# Editing a minibinder against a DUF3106 domain-containing protein

Target, a DUF3106 domain-containing protein from Arenimonas: MRNYIFSLLFILAAGSGMAQATEGAIAWNSLSPAEQQTLQPMKEKWAAMPPERQARLRENAKRWSAMTPEQQNRIKQNRERWQAMTPQQRQKMQQRQQRFREMTPEQRQRMKKAFTRYREMDPEQQQALREKFRSMTPEQRRELRERRRRVD

Starting binder: DDDDDEFDEFFDEFFDDDDEDDIEIFVLVQDVYQRFKDLPDEEKFEYLIELIEKHPVPIVIIVLIFLSILFPENKDLIDQVREFVERFS

Folding the sequences together gives this model.
């Protein structure tokens, strides 16, 4: 009696999610070899993903695998240009990428607000803002950053 | 006034003092945003591939990080493409 109700309510309480997860869920082993290859970084988390997310990721993997040889060559050439950078150039770009990956929720909010405000400006305001930042020296940017951080 | 504060704070935290490419990255993200938001969903993947084909890989990765935050409804697509690019760079 207790176990039936708990099991039923647990399944039915998760049932919208579980019914959705069971309905349309894609087993890892049902993916083609090409799909498994492309999706390999996600394998360990795959079963816990919602079915809608599984379906989107599978569709994207299919499209990636279907790229033409010409598309693959252009992407390969761009990767080779990246590999031709000096070690110092590569490290600098990797540090920048890491900083952007690790944005806090507050930083992401500020980023979203900055882009939103830019898009709400008319073209003349956008141009003026771009020219402002293009004309700023590294010293001016550093001074602005230090002034805002030290004020509070 | 308040608009400038948000730009200044964002630029201060994410763009190096000595890096002349930072404004160009910002401009590229805005251009990609405008084109991406107007595309039908079925065309968005091909547009991301074109972006990868036309720009240096490290710049594309940064653009995709920002785009993923700006388009939560397309986050899976954008992050997946970024991961594919990172795996082959």
């Amino acid at each position: 009696m207790r176990n039936y109700i708990f099991s039923l309510l647990f399944i039915l309480a998760a049932g919208s999610g579980m019914a959705q997860a069971t309905e349309g869920a894609i087993a890892w082993n049902s993916l083609s070899p090409a799909e498994q290859q492309t999706l390999q970084p996600m394998k360990e988390k795959w079963a816990a993903m919602p079915p809608e997310r599984q379906a989107r990721l599978r569709e994207n993997a299919k499209r990636w695998s279907a790229m033409t040889p010409e598309q693959q060559n252009r992407i390969k050439q761009n990767r080779e240009r990246w590999q031709a950078m000096t070690p110092q150039q590569r490290q600098k770009m990797q540090q920048r990428q890491q900083r952007f990956r690790e944005m806090t929720p507050e930083q992401r909010q500020r980023m979203k607000k900055a882009f939103t405000r830019y898009r709400e400006m008319d073209p003349e305001q956008q141009q003026a803002l771009r020219e402002k930042f293009r004309s700023m020296t590294p010293e001016q940017r550093r001074e602005l950053r230090e002034r805002r951080r030290r004020v509070d | 006034d308040d608009d400038d504060d948000e730009f200044d704070e964002f630029f201060d935290e994410f763009f190096d003092d000595d890096d002349e490419d930072d404004i160009e990255i910002f401009v590229l993200v805005q251009d990609v945003y405008q084109r991406f938001k107007d595309l039908p969903d079925e065309e968005k993947f091909e547009y991301l591939i074109e972006l990868i084909e036309k720009h240096p890989v490290p710049i594309v990765i940064i653009v995709l990080i920002f785009l993923s935050i700006l388009f939560p409804e397309n986050k899976d697509l954008i992050d997946q493409v970024r991961e594919f690019v990172e795996r082959f760079s």

All structures and outcomes here are computed predictions, and none has been checked by experiment.

## Val27Leu/Gln34Lys

Q: In binder helix 2, Val27 rests against target Arg130 and Gln34 grazes Arg119. What do leucine and lysine do here?

A: The modelled interface improves, and this candidate becomes the template, the basis for further edits. Leu27 reaches target Tyr118 as well as Arg130, while Lys34 has no stable partner, so leucine's extra reach is the likelier cause.

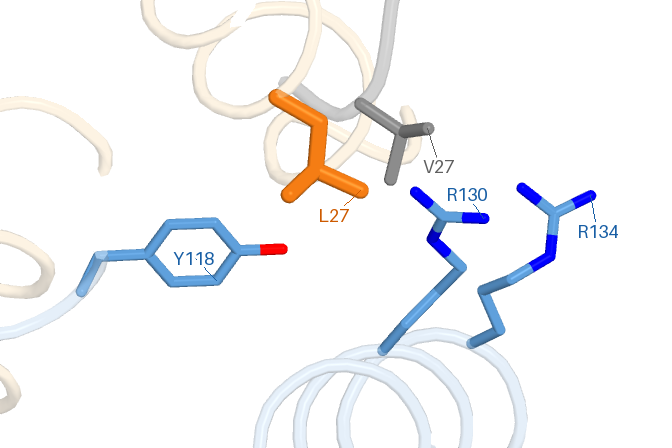
Val27Leu, old side chain gray and new orange, with target Tyr118, Arg130 and Arg134 in blue. The close-ups each come from a single predicted structure, whose polar contacts are dashed; some don't hold up in repeat predictions, and the text doesn't count them.

## Val29Thr/Phe45Val

Q: Val29 (helix 2) touches target Phe115, and Phe45 (helix 3) touches Arg63. How do threonine and valine compare?

A: The modelled interface deteriorates, so the template stays. Both contacts persist and Val45 adds target Asn60, leaving no clear explanation.

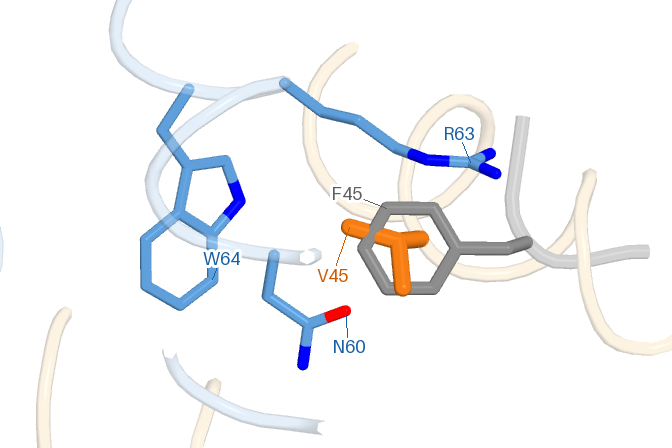
Phe45Val with target Asn60, Arg63 and Trp64.

## Glu6Lys/Arg87Gly

Q: Glu6 (helix 1) forms a salt bridge with target Lys113, and Arg87 (helix 5) lies against Pro41 and Met42. What follows from lysine and glycine?

A: The modelled interface deteriorates, and both edits are dropped. The binder shifts and neither new residue holds a contact. Charge reversal, side-chain loss or both may be responsible.

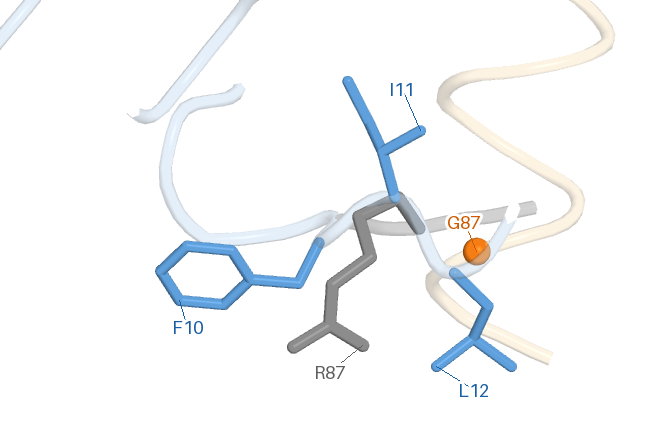
Arg87Gly, with the old binder laid onto the new pose, and target Phe10, Ile11 and Leu12.

## Ile62Asp

Q: Ile62 (helix 4) sits among target Met93, Arg96, Gln97 and Phe100. What happens with aspartate?

A: This edit improves the modelled interface and joins the template. Asp62 still touches target Met93 and Phe100, but now forms a salt bridge with Arg96 and a hydrogen bond with Gln97. A carboxylate apparently suits this partly polar site.

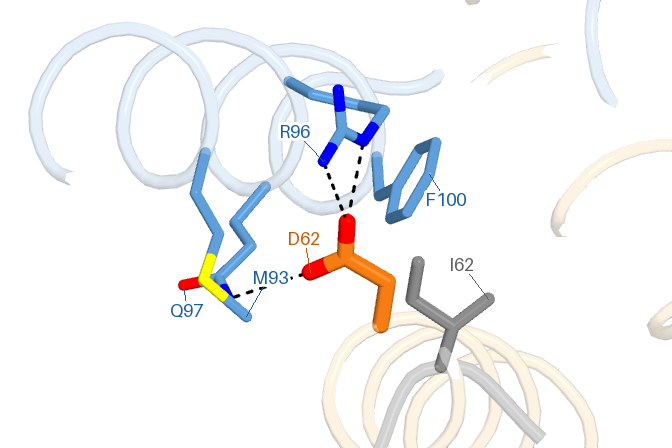
Ile62Asp with target Met93, Arg96, Gln97 and Phe100.

## Phe11Val

Q: Phe11 (helix 1) meets target Phe133. How does valine fare?

A: The modelled interface deteriorates sharply, so Phe11 stays. Val11 finds no lasting contact, probably because it is too short to reach the target's ring.

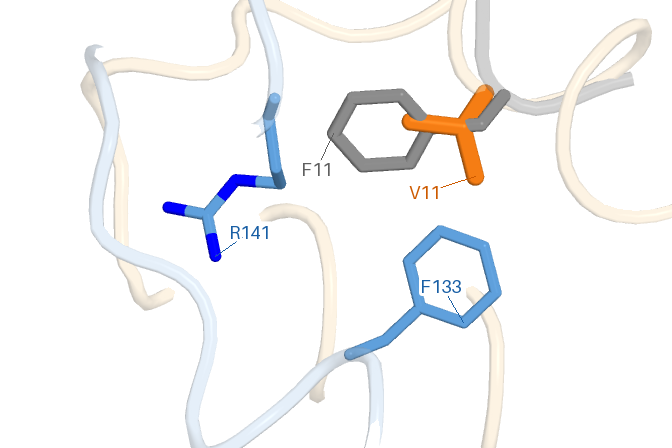
Phe11Val with target Phe133 and Arg141.

## Phe10Leu/Ile52Leu/Phe66Leu

Q: Phe10 (helix 1) touches target Met111, Ala114 and Phe115; Ile52 (helix 3), Ile75 and Asn78; and Phe66 (helix 4), Phe100, Met103 and Met111. What if all become leucine?

A: The modelled interface improves, and all three are carried forward. Leu52 adds target Trp64, while Leu10 gives up Ala114 and Leu66 gives up Met103. Leucine may fit these hydrophobic patches more easily, though no single edit can be credited.

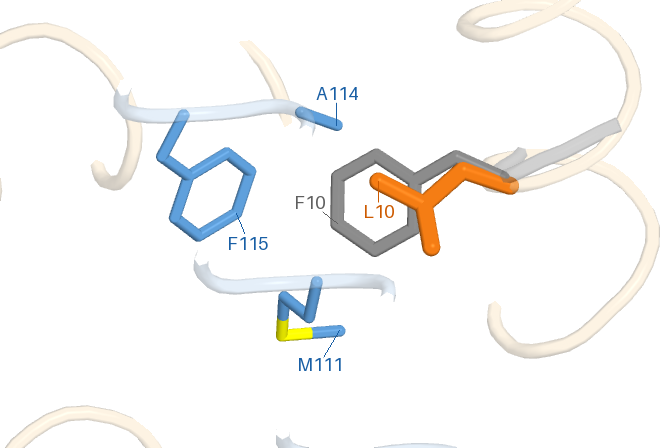
Phe10Leu with target Met111, Ala114 and Phe115.

## Asp38Gln/Pro58Ser/Phe84Leu

Q: Asp38 (helix 2) pairs with target Arg119; Pro58 (helix 4) touches Arg81, Trp82 and Met85; and Phe84 (helix 5), Thr38, Ala61 and Trp64. What do glutamine, serine and leucine change?

A: The modelled interface holds about level, and the template stands. Gln38 loses the salt bridge, Ser58 keeps only target Trp82, and Leu84 meets Asn60, Trp64 and Met67. New contacts may offset the losses.

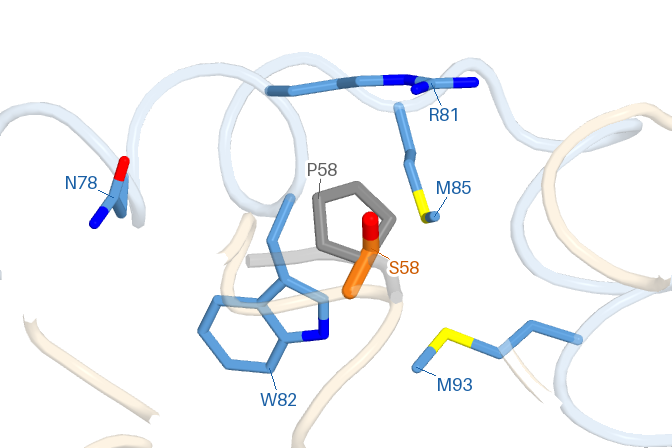
Pro58Ser with target Arg81, Trp82 and Met85.

## Ile23Val

Q: Ile23 (helix 2) touches target Phe133, Arg134 and Arg141. Does trimming it to valine matter?

A: The modelled interface hardly changes, and Ile23 is retained. Val23 keeps target Phe133 and Arg134, suggesting that its contact with Arg141 is dispensable.

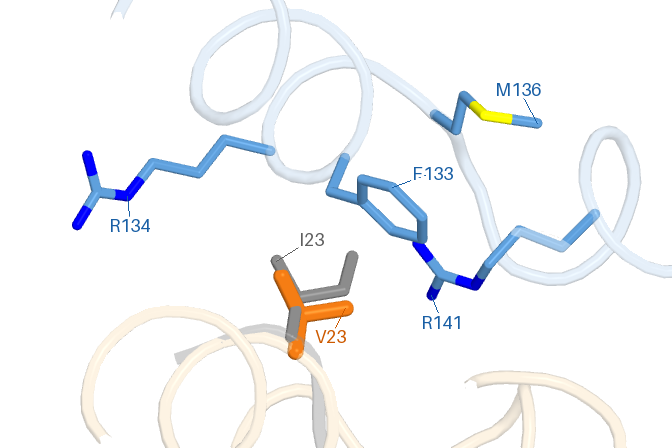
Ile23Val with target Phe133, Arg134 and Arg141.

## Asp16Glu/Gln30Leu/Leu52Ile

Q: Loop residue Asp16 grazes target Arg99; Gln30 (helix 2) touches Phe115 and Tyr118; and Leu52, Trp64, Ile75 and Asn78. What of glutamate, leucine and isoleucine?

A: The modelled interface is much the same, so none is adopted. Glu16 gains a salt bridge with target Arg99, while Leu30 and Ile52 keep the same partners. Losses elsewhere may cancel the gain.

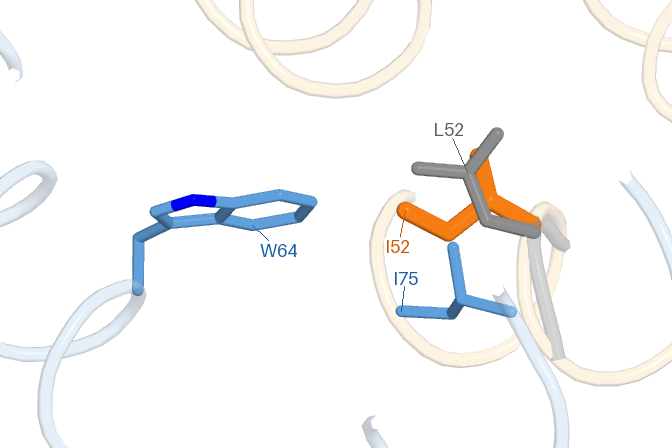
Leu52Ile with target Trp64 and Ile75.

## Phe7Lys/Leu52Thr/Ile69Leu

Q: Phe7 (helix 1) nestles among target Ala114, Tyr118, Met121, Leu129 and Phe133; Leu52 touches Trp64, Ile75 and Asn78; and Ile69 (helix 4), Phe100, Met103 and Arg108. How do lysine, threonine and leucine fare?

A: The modelled interface deteriorates, and the candidate is set aside. The binder shifts, Lys7 has no steady partner, Thr52 keeps only its backbone hydrogen bond to target Asn78, and Leu69 only Arg108. Lost hydrophobic packing is a plausible cause.

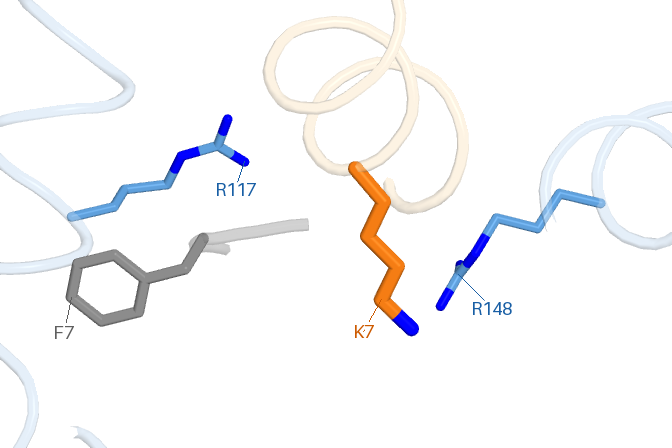
Phe7Lys, with the old binder laid onto the new pose, and target Arg117 and Arg148.

## Asp3Glu/Leu66Val

Q: Asp3 (helix 1) pairs with target Arg117, and Leu66 touches Phe100 and Met111. What do glutamate and valine bring?

A: The modelled interface deteriorates steeply, leaving the template unchanged. Glu3 keeps the salt bridge, whereas Val66 trades target Met111 for Phe115. Suspicion falls on valine, which is shorter and less suited to a helix.

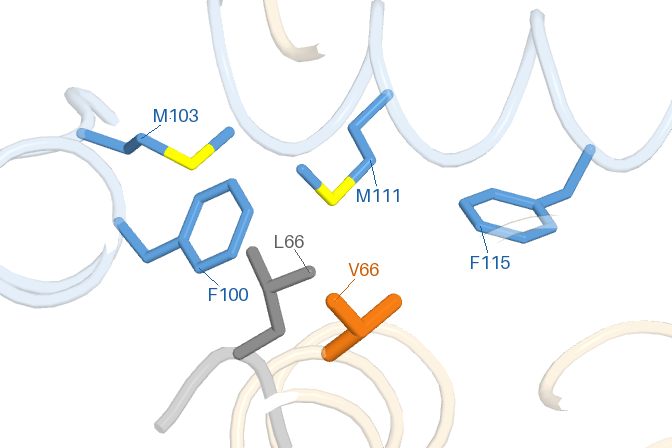
Leu66Val with target Phe100, Met111 and Phe115.

## Asp4Glu/Ile69Val/Glu86Lys

Q: Asp4 (helix 1) brushes target Leu129 and Lys132; Ile69 touches Phe100, Met103 and Arg108; and Glu86 (helix 5), Arg79 and Trp82. What happens with glutamate, valine and lysine?

A: Together they improve the modelled interface and enter the template. Glu4 forms a salt bridge with target Lys132, Val69 keeps only Arg108, and Lys86 makes just glancing contact. Glutamate's longer reach may help, but its effect is not isolated.

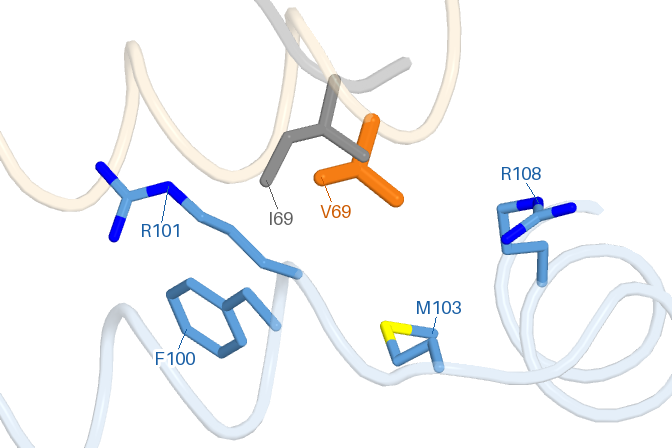
Ile69Val with target Phe100, Met103 and Arg108.

## Leu27Glu/Val57Ala/Lys86Gln

Q: Leu27 touches target Arg130 and Arg134; Val57 (helix 4), Asn78, Arg79 and Trp82; and Lys86 skims Arg79 and Trp82. How do glutamate, alanine and glutamine compare?

A: The modelled interface deteriorates, and none is kept. Glu27 gains a salt bridge with target Arg134 and Gln86 rests on Trp82, but Ala57 retains only its backbone bond to Asn78. The lost packing may outweigh those gains.

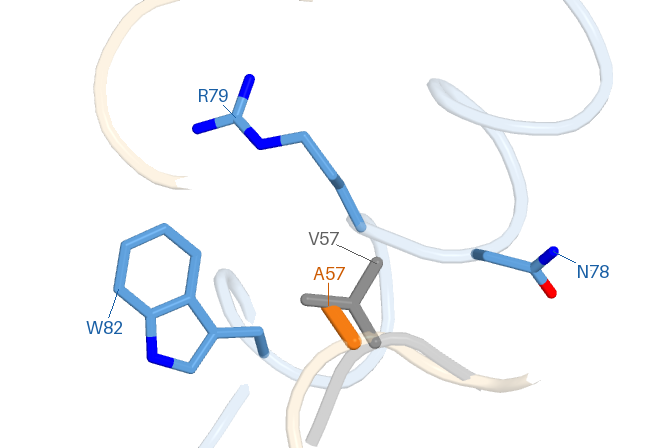
Val57Ala with target Asn78, Arg79 and Trp82.

## Leu52Trp/Leu66Ala

Q: Leu52 touches target Ile75 and Asn78, and Leu66 touches Phe100 and Met111. What if the first grows to tryptophan and the second shrinks to alanine?

A: The modelled interface deteriorates greatly, so both leucines stay. Trp52 adds target Trp64, but Ala66 loses Met111, as Val66 does. Shortening position 66 is the likelier cause, although tryptophan's bulk could contribute.

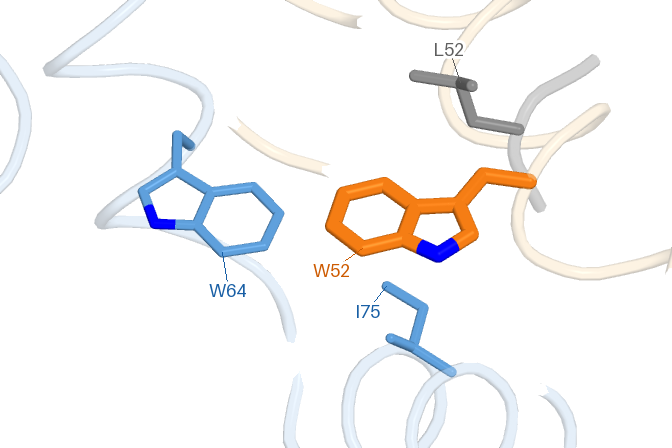
Leu52Trp with target Trp64 and Ile75.

## Phe15Met/Leu70Val/Arg87Val

Q: Phe15 (helix 1) touches target Arg96, Phe100 and Met111; Leu70 (helix 4), Arg108, Met111, Lys112 and Phe115; and Arg87, Met42 and Leu57, near Arg53. What do methionine and two valines do?

A: The modelled interface deteriorates, and the template remains. Met15 only grazes target Phe100, and Val70 loses Arg108 and Phe115. Val87 keeps its packing without the like-charge encounter, so the other two edits seem costlier.

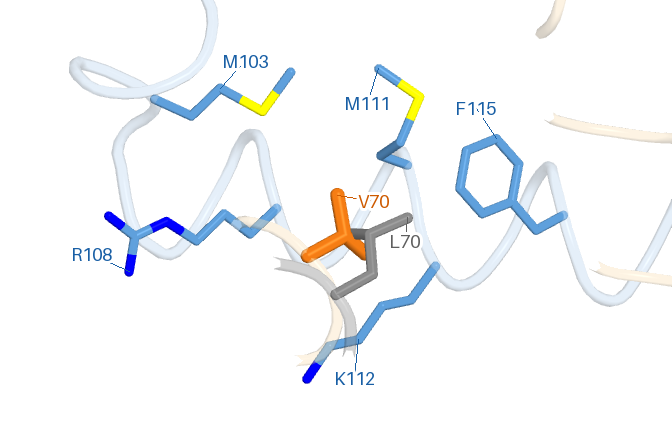
Leu70Val with target Arg108, Met111, Lys112 and Phe115.

## Leu10Ile/Phe15His/Leu66Asn

Q: Binder Leu10, Phe15 and Leu66 all touch target Met111, and the latter two also touch Phe100. What follows from isoleucine, histidine and asparagine?

A: The modelled interface deteriorates severely, and the edits are discarded. The binder cannot be placed reliably, so its contacts are unknown. Polar side chains may be poorly tolerated at this hydrophobic patch.

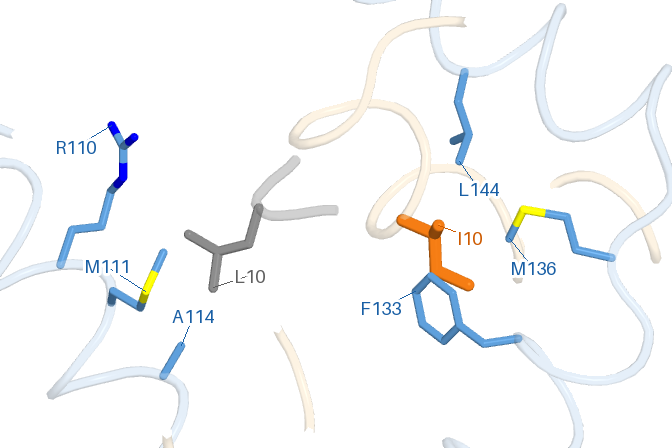
Leu10Ile, with the candidate laid onto the earlier design's pose, and target Met111, Ala114 and Phe133.

## Phe26Leu/Glu53Lys/Gln80Glu

Q: Phe26 (helix 2) meets target Phe133; Glu53 (helix 3) pairs with Arg74 and hydrogen-bonds to Gln71 and Asn78; and Gln80 (helix 5) hydrogen-bonds to Asn60. How do leucine, lysine and glutamate fare?

A: The modelled interface deteriorates sharply, and the template is kept. Leu26 still meets target Phe133, but Glu80 leaves Asn60 for Arg56. Lys53 touches target Met67 and makes only a backbone hydrogen bond with Arg74. Losing the salt bridge and several hydrogen bonds probably matters.

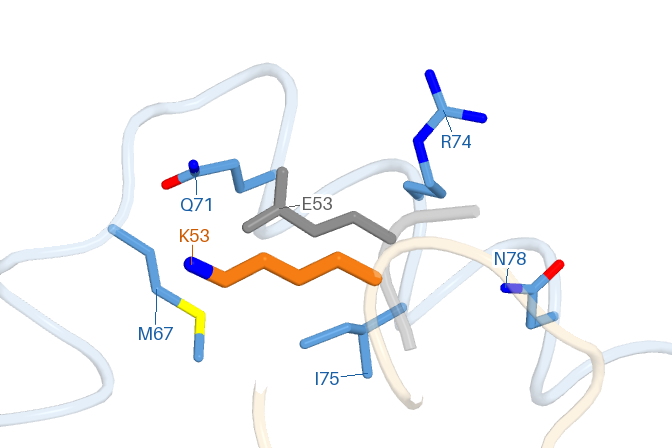
Glu53Lys with target Met67, Gln71, Arg74 and Asn78.

## The resulting design

The best design carries Asp4Glu/Phe10Leu/Val27Leu/Gln34Lys/Ile52Leu/Ile62Asp/Phe66Leu/Ile69Val/Glu86Lys. Its interface is confidently modelled and improves greatly on the start.

Final binder: DDDEDEFDELFDEFFDDDDEDDIEIFLLVQDVYKRFKDLPDEEKFEYLIELLEKHPVPIVIDVLILLSVLFPENKDLIDQVREFVKRFS

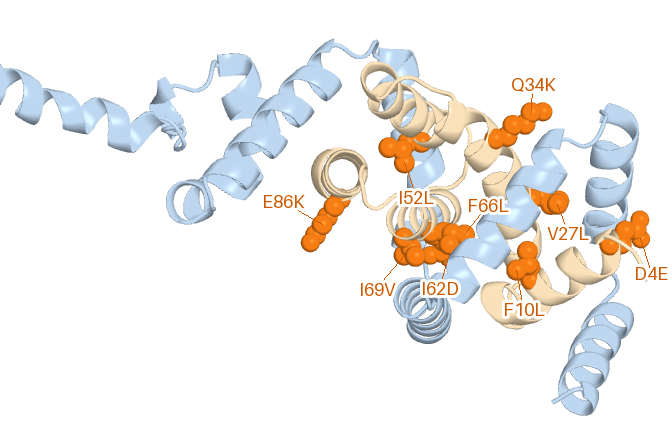
The final complex, target pale blue and binder pale orange, with side chains that differ from the start as orange spheres.

## What this target wants

The predictions favor hydrophobic packing bordered by acidic residues that meet the target's arginines and lysines. Single edits give the clearest evidence: phenylalanine over valine at binder position 11, against target Phe133, and aspartate over isoleucine at 62, beside target Arg96 and Gln97.

Combined edits suggest keeping binder Phe15, Leu66 and Leu70 around target Met111, Phe7 in its hydrophobic cluster, Val57 against target Trp82, and Glu53 opposite target Arg74. Binder position 52 appears to accept leucine or isoleucine, and 23 isoleucine or valine.

The predictions disfavor short or polar residues at binder position 66 and, more tentatively, lysine at 6, 7 or 53.